Mutations in a nanobody modelled against a Bacillota nucleoside deaminase

A tyrosine projects from a helix of the target, a nucleoside deaminase from Bacillota, at a site that also includes leucines, charged side chains and nearby loops. The binder is a 117-residue nanobody. All structures and binding effects described here come from computation, not measurement.

Target sequence: MDQDTKYMDLAYQEALKCLDKDEVPVGAIIVKDNQVIAWGHNLRETTNLATAHAEIIAINMACDKLNSWYLDECTLYVTLEPCVMCSGAIINSRIKRVVFGHLKIDG

Starting nanobody sequence: QVQLVESGGGLVQAGDSLRLSCAASGRTDSIDIMGWFRQAPGKERERVASIFLDIGPTDYADSVKGRFTISRDNAKRTLYLQMNTLKPEDTAVYYCAAMVDYRTLYWGQGTQVTVSS

Folding the sequences together gives this model.
Amino acid sequence: MDQDTKYMDLAYQEALKCLDKDEVPVGAIIVKDNQVIAWGHNLRETTNLATAHAEIIAINMACDKLNSWYLDECTLYVTLEPCVMCSGAIINSRIKRVVFGHLKIDG
Amino acid sequence: QVQLVESGGGLVQAGDSLRLSCAASGRTDSIDIMGWFRQAPGKERERVASIFLDIGPTDYADSVKGRFTISRDNAKRTLYLQMNTLKPEDTAVYYCAAMVDYRTLYWGQGTQVTVSS
Repeated sequence: MDQDTKYMDLAYQEALKCLDKDEVPVGAIIVKDNQVIAWGHNLRETTNLATAHAEIIAINMACDKLNSWYLDECTLYVTLEPCVMCSGAIINSRIKRVVFGHLKIDG
Repeated sequence: QVQLVESGGGLVQAGDSLRLSCAASGRTDSIDIMGWFRQAPGKERERVASIFLDIGPTDYADSVKGRFTISRDNAKRTLYLQMNTLKPEDTAVYYCAAMVDYRTLYWGQGTQVTVSS
């Protein structure tokens, strides 16, 4: 029984949705109480929004679903180590735990 | 440079199965993701299935989920699409795609799949 592997697979499945969009394939899932409550994949090129990273999209969706900025009982699963911007959003939202994968991206 | 060659298309009856193959050549060690797309006459190209080659996770369009299976033979750099319970709505040109360095998509020439009633 490995819940982290289950949820990381879902984050990778979300990343695959970037394939036809000229996006770097990053996906993210947010889990609370063993339920997926939010998800996101890179939409920066699609939306022309510099902040439209998988993590930010998922965090905003979780906040909307919970009607709260406070995600302290949530775990974020993301396919790539979060950048400085996303790390700041993770801290500000009080996410309890982050699990990230390893994509082979140079630079 | 990556070259992709599809095969296995044809004319079949509704309910039949068909297996598509995509042979990759060139600098195949840099391919990260592969996928199958399709384009029916008068419609935009849509993603059918995709896979992280080394990591393994897959994703499918809702319209094919449960009927189609993407797989690969990493030793030969061959991608497969097993298409079961085919419907007339699956009629399209099917394209193989490969993403290199998580950025550049390469495309095959396509193979026609026609499903008659």

Numbering is sequential along each chain and follows no antibody scheme. At the start, the target's tyrosine, Y12, meets binder F52, I55 and P57 in CDR2. Target L16 and L19 lie against CDR and framework side chains, target K17 pairs with binder D59, and CDR3 reaches the target loops around P25 and L103. Each design is compared with the working design, the best so far, which is initially the starting nanobody.

If M99->I is introduced into the binder's CDR3, binding to the target is predicted to weaken. The methionine rests against target L19 and P25, whereas the isoleucine variant cannot be placed on the target with confidence. A shorter, branched side chain may fit this hydrophobic spot less well than a flexible one. M99 stays.

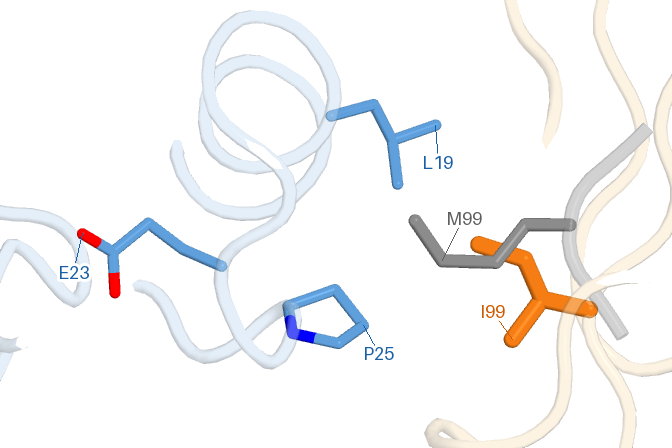
M99->I near target L19, E23 and P25, with the old side chain in gray, the new one in orange and target residues in blue. In every panel, a dashed line is a polar contact in that particular model; some don't hold up in repeat predictions, and the text doesn't count them.

Predicted binding with P57->V in CDR2 and Y102->L in CDR3 improves. Proline touches only target Y12, while valine also reaches D9 and Q13, and the backbone of binder T58 gains a hydrogen bond to Q13. Leucine keeps the tyrosine's contact with target P25 but gives up L103, K104 and I105. A closer fit of CDR2 along the helix could explain the gain, although neither mutation is tested alone. Both enter the working design.

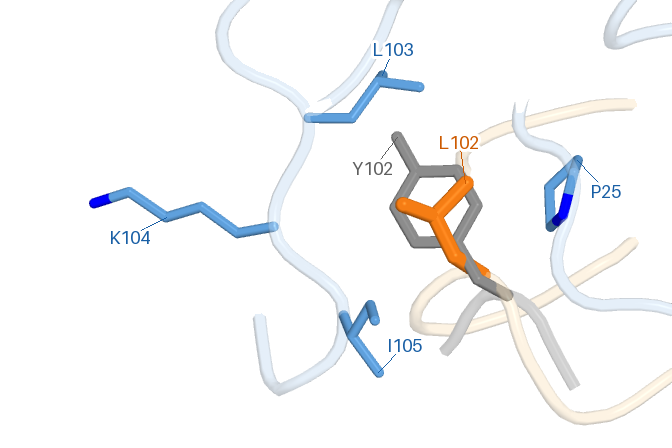
Y102->L beside target P25, L103, K104 and I105.

The paired S50->T and F52->Q substitutions in CDR2 are predicted to reduce affinity sharply. In the working design, S50 only grazes target L16 and L19, but F52 lies against Y12, A15, L16 and L103. The variant has no reliable pose. Exchanging an aromatic ring for a polar amide on this hydrophobic patch is the likelier cause, though threonine may contribute. Both mutations are dropped.

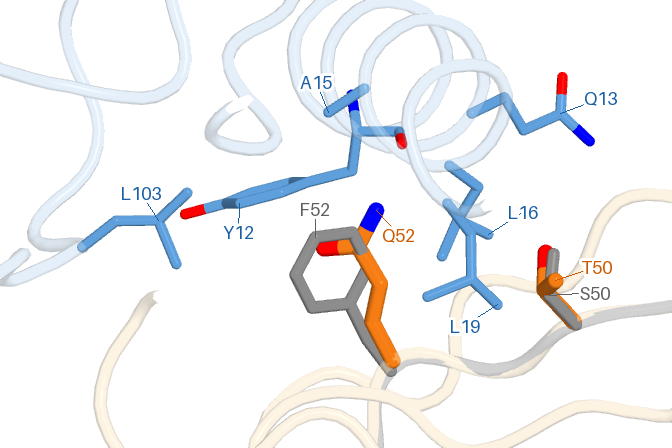
F52->Q and S50->T, laid onto the earlier design's pose, with target Y12, Q13, A15, L16, L19 and L103.

If D101->L is introduced into CDR3, binding is expected to stay about the same. The aspartate has no lasting contact with the target, and leucine merely brushes target K104, I105, D106 and G107. It probably buries too little surface to matter, and it is not kept.

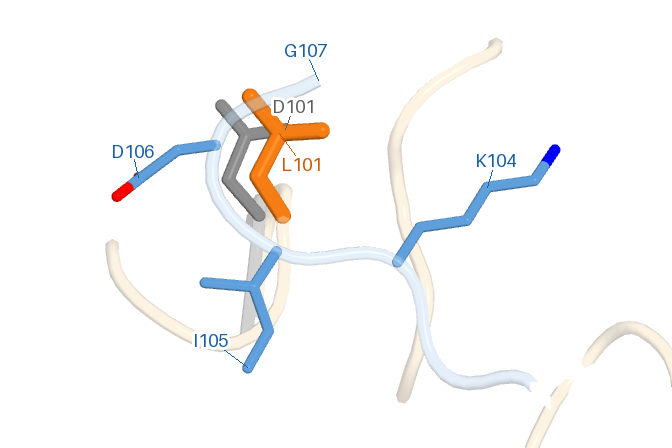
D101->L beside target K104, I105, D106 and G107.

Modelled binding with T58->L in CDR2 holds. This position bonds to target Q13 through its backbone, which leucine does equally well. In the framework, binder R47 gains contact with target L19 and a salt bridge to D20, while binder F37 loses D20. These shifts bring no evident net benefit, and T58 remains.

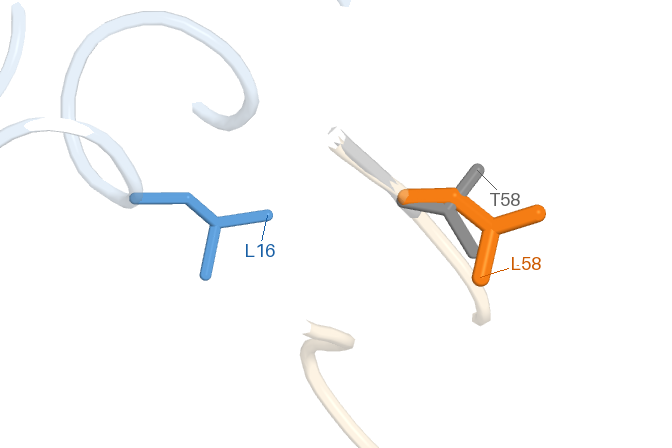
T58->L near target L16.

The D59->N substitution in CDR2 greatly reduces predicted affinity. Aspartate touches target L16 and forms a salt bridge with K17. Asparagine, similar in shape but uncharged, keeps L16 and turns to Q13, hydrogen bonding to its backbone. The salt bridge disappears, as do the contact of binder V57 with target D9 and the bond from binder T58 to Q13. The charge may help hold this stretch of CDR2 in place, and D59 is retained.

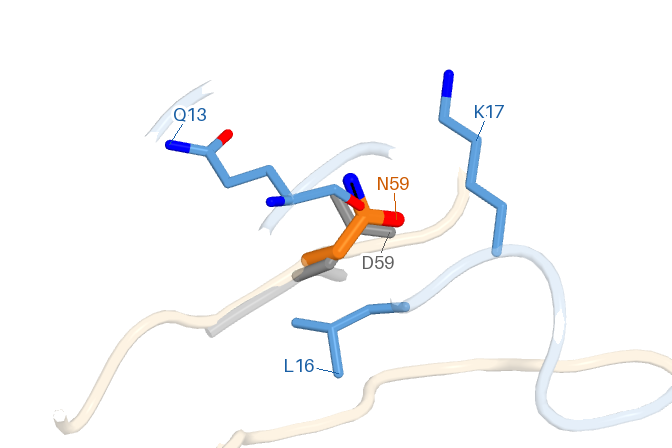
D59->N with target Q13, L16 and K17.

If I55->T is introduced into CDR2, computed binding changes little. Both side chains lie against target Y12, so a smaller, more polar residue appears sufficient at this edge of the tyrosine. Binder R47 again pairs with target D20 as F37 leaves it. The working design keeps I55.

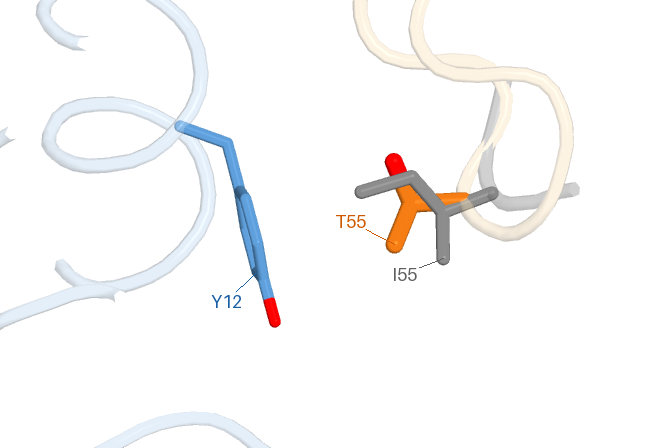
I55->T beside target Y12.

Predicted binding with V57->G and T58->R in CDR2 worsens greatly. Valine sits against target D9, Y12 and Q13, and the backbone of T58 bonds to Q13, but no dependable complex emerges for the variant. Glycine removes the side chain and loosens the backbone, which could account for the loss. An effect of arginine cannot be excluded, and neither mutation is carried forward.

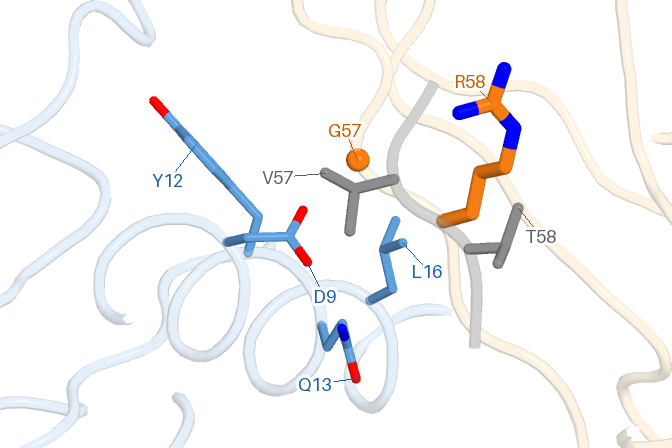
V57->G and T58->R with target D9, Y12, Q13 and L16.

Together, I51->V in CDR2 and L102->W in CDR3 reduce modelled affinity. Either residue at 51 only skims target L16. Tryptophan keeps the leucine's contact with target P25, adds L103 and I105, and hydrogen bonds to the backbone of K104. These added contacts do not explain the decline, which could come from either mutation. Both are set aside.

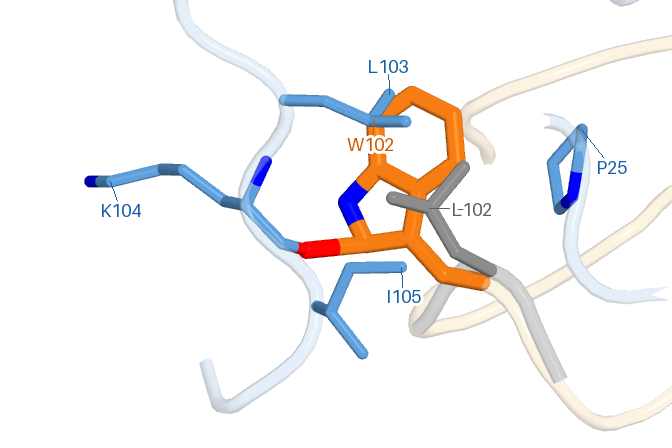
L102->W with target P25, L103, K104 and I105.

If D59->E is introduced, binding is predicted to remain about level. Glutamate lies along target Q13, L16 and K17, without the aspartate's salt bridge to K17. Set beside the asparagine result, this suggests that a negative charge near the lysine matters more than one exact pairing. D59 stays.

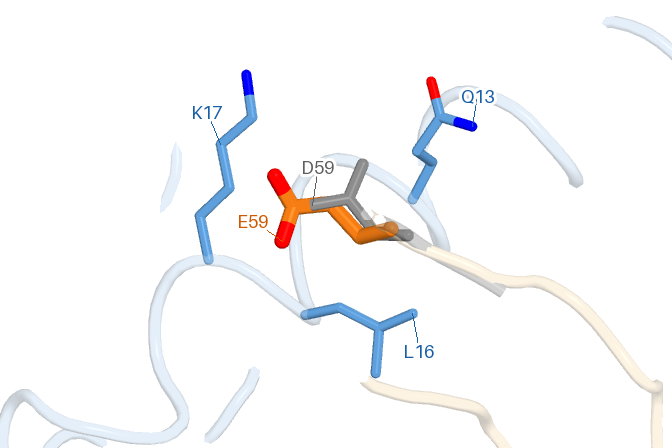
D59->E with target Q13, L16 and K17.

Computed binding with D59->Q in CDR2 and R103->H in CDR3 worsens. Binder position 103 has no consistent target contact as either residue. Glutamine keeps target L16 but loses the salt bridge, and the bond from binder T58 to Q13 also goes. Binder R47 now touches target K17 and bonds to its backbone. Loss of charge at 59 fits the earlier results, though histidine may play a part. Neither mutation is adopted.

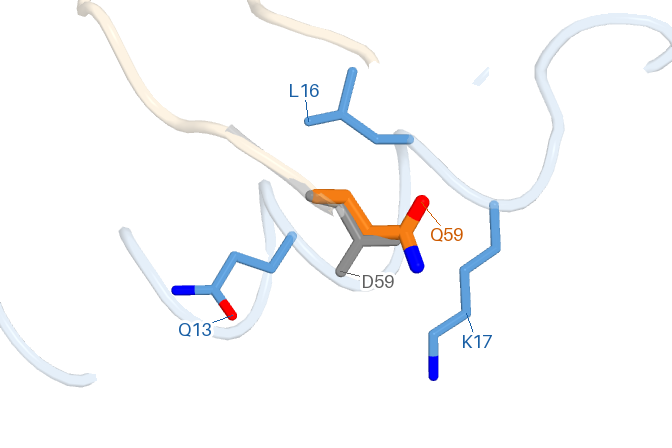
D59->Q with target Q13, L16 and K17.

The V57->N substitution is predicted to reduce affinity severely. Asparagine stays against target Y12 and hydrogen bonds to D9, but loses the valine's contact with Q13. Binder S50 gains a bond to the backbone of target L16, while T58 loses its bond to Q13. The new polar contacts seem a poor exchange for the valine's nonpolar fit, and V57 is kept.

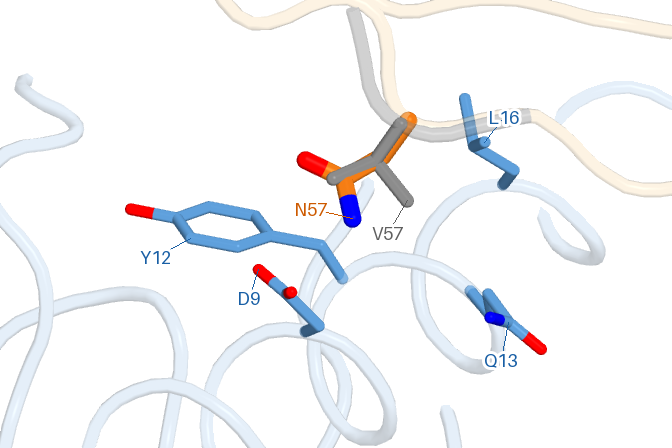
V57->N with target D9, Y12, Q13 and L16.

If D101->N is introduced into CDR3, binding is expected to improve. Where aspartate makes no persistent contact, asparagine lightly touches target K104, I105 and D106. Binder R47 pairs with target D20 in place of the F37 contact, but that exchange also occurs in neutral designs. Removing a negative charge near D106 might help, yet leucine removes it without benefit, so the contacts leave the gain largely unexplained. N101 joins the working design.

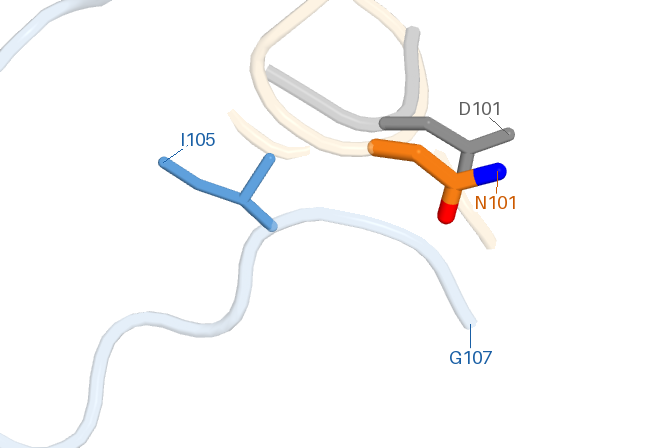
D101->N near target I105 and G107.

Predicted binding with F52->W in CDR2 improves. Tryptophan keeps the phenylalanine's contacts with target Y12, L16 and L103, gives up A15, and adds a hydrogen bond to the backbone of Y12. The indole probably suits this patch because it combines a broad aromatic face with a hydrogen bond donor. W52 is carried forward.

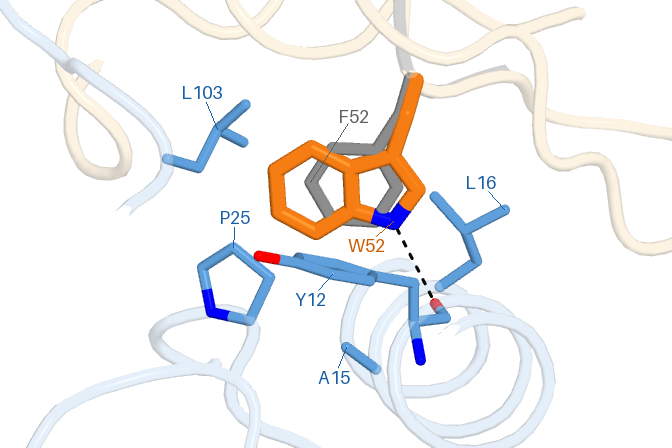
F52->W with target Y12, A15, L16, P25 and L103.

The V57->W substitution strongly reduces computed affinity. Valine fits against target D9, Y12 and Q13, whereas the tryptophan variant finds no trustworthy placement. The large ring is probably too bulky to sit this close to the helix, so hydrophobic character alone seems insufficient. V57 remains.

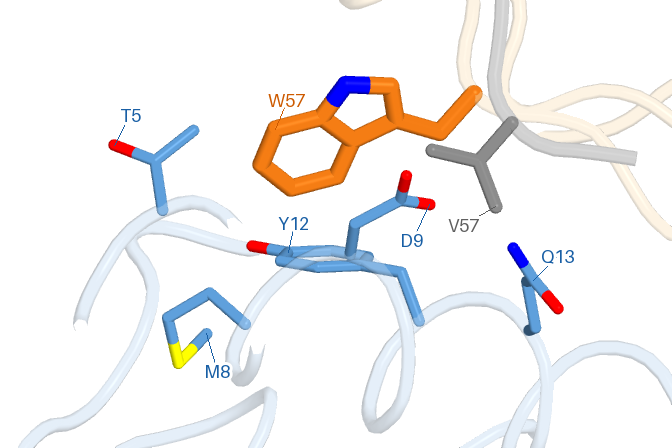
V57->W with target T5, M8, D9, Y12 and Q13.

If S30->Y in CDR1 and D59->Y in CDR2 are introduced, binding is predicted to weaken greatly. Position 30 makes no regular target contact before or after. Tyrosine at 59 touches target Q13, L16 and K17, as aspartate does by this stage, but cannot form the salt bridge. Binder R47 shifts from target L19 to K17, and F37 regains D20. The missing charge is again the likely cause, although the mutations are not separated. Both are discarded.

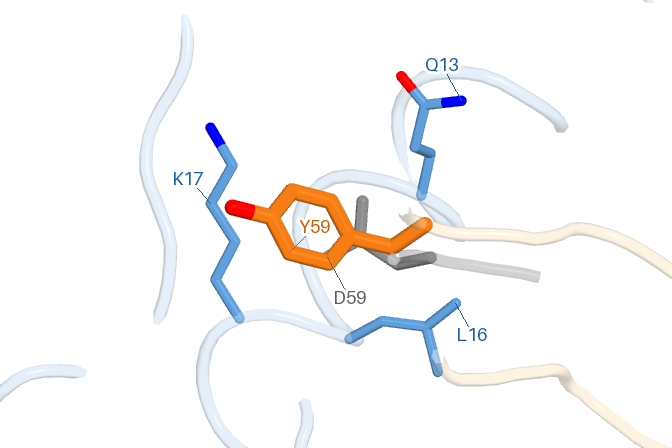
D59->Y with target Q13, L16 and K17.

Modelled binding with D59->K worsens sharply. Lysine still touches target L16 and K17, but puts a positive charge where aspartate forms its salt bridge, so repulsion from K17 is a plausible cause. Binder T58 loses its bond to target Q13, R47 loses L19 and W52 loses L103. New contacts of binder F37 with target D20 and binder I55 with target L103 evidently do not compensate. D59 is retained.

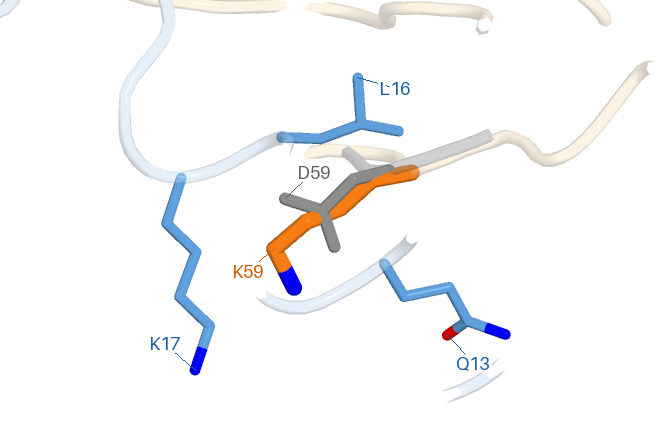
D59->K with target Q13, L16 and K17.

The best design overall carries F52->W, P57->V, D101->N and Y102->L. It is predicted to bind far better than the starting nanobody, and its interface is modelled with confidence.

Final nanobody sequence: QVQLVESGGGLVQAGDSLRLSCAASGRTDSIDIMGWFRQAPGKERERVASIWLDIGVTDYADSVKGRFTISRDNAKRTLYLQMNTLKPEDTAVYYCAAMVNLRTLYWGQGTQVTVSS

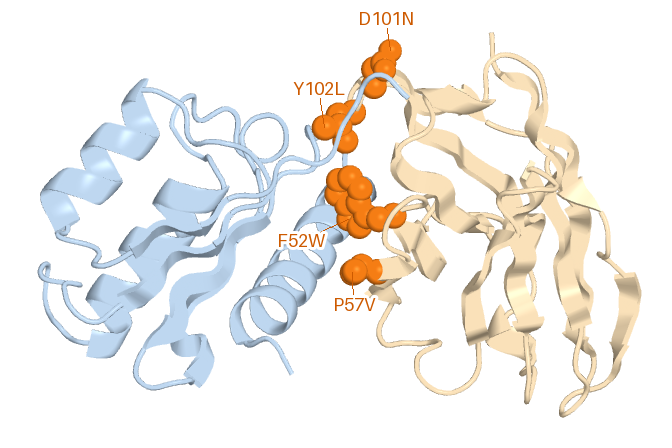
The final complex, with the target in pale blue, the binder in pale orange and side chains that differ from the start as orange spheres.

For this target, the predictions favor a CDR2 fitted closely to the helix from D9 to K17. Binder position 52 prefers an aromatic residue against target Y12 and L16, with tryptophan ahead of phenylalanine. Position 57 prefers a compact nonpolar side chain such as valine, and position 59 an acidic one, aspartate or glutamate, near target K17. The backbone bond from position 58 to target Q13 is present in the best design and absent from several poorer ones. Binder I33 and M99 cover target L19 and P25, supported by framework F37 and R47 at L19 and by L102 at P25. Asparagine is favored at 101 for unclear reasons, while 55 tolerates threonine and 58 leucine.

The predictions argue against isoleucine at 99, asparagine or tryptophan at 57, and a neutral or positive residue at 59. Glutamine at 52, glycine at 57 and tryptophan at 102 are also suspect, though each is seen only alongside another mutation. Extra contacts or hydrogen bonds do not by themselves ensure better predicted binding.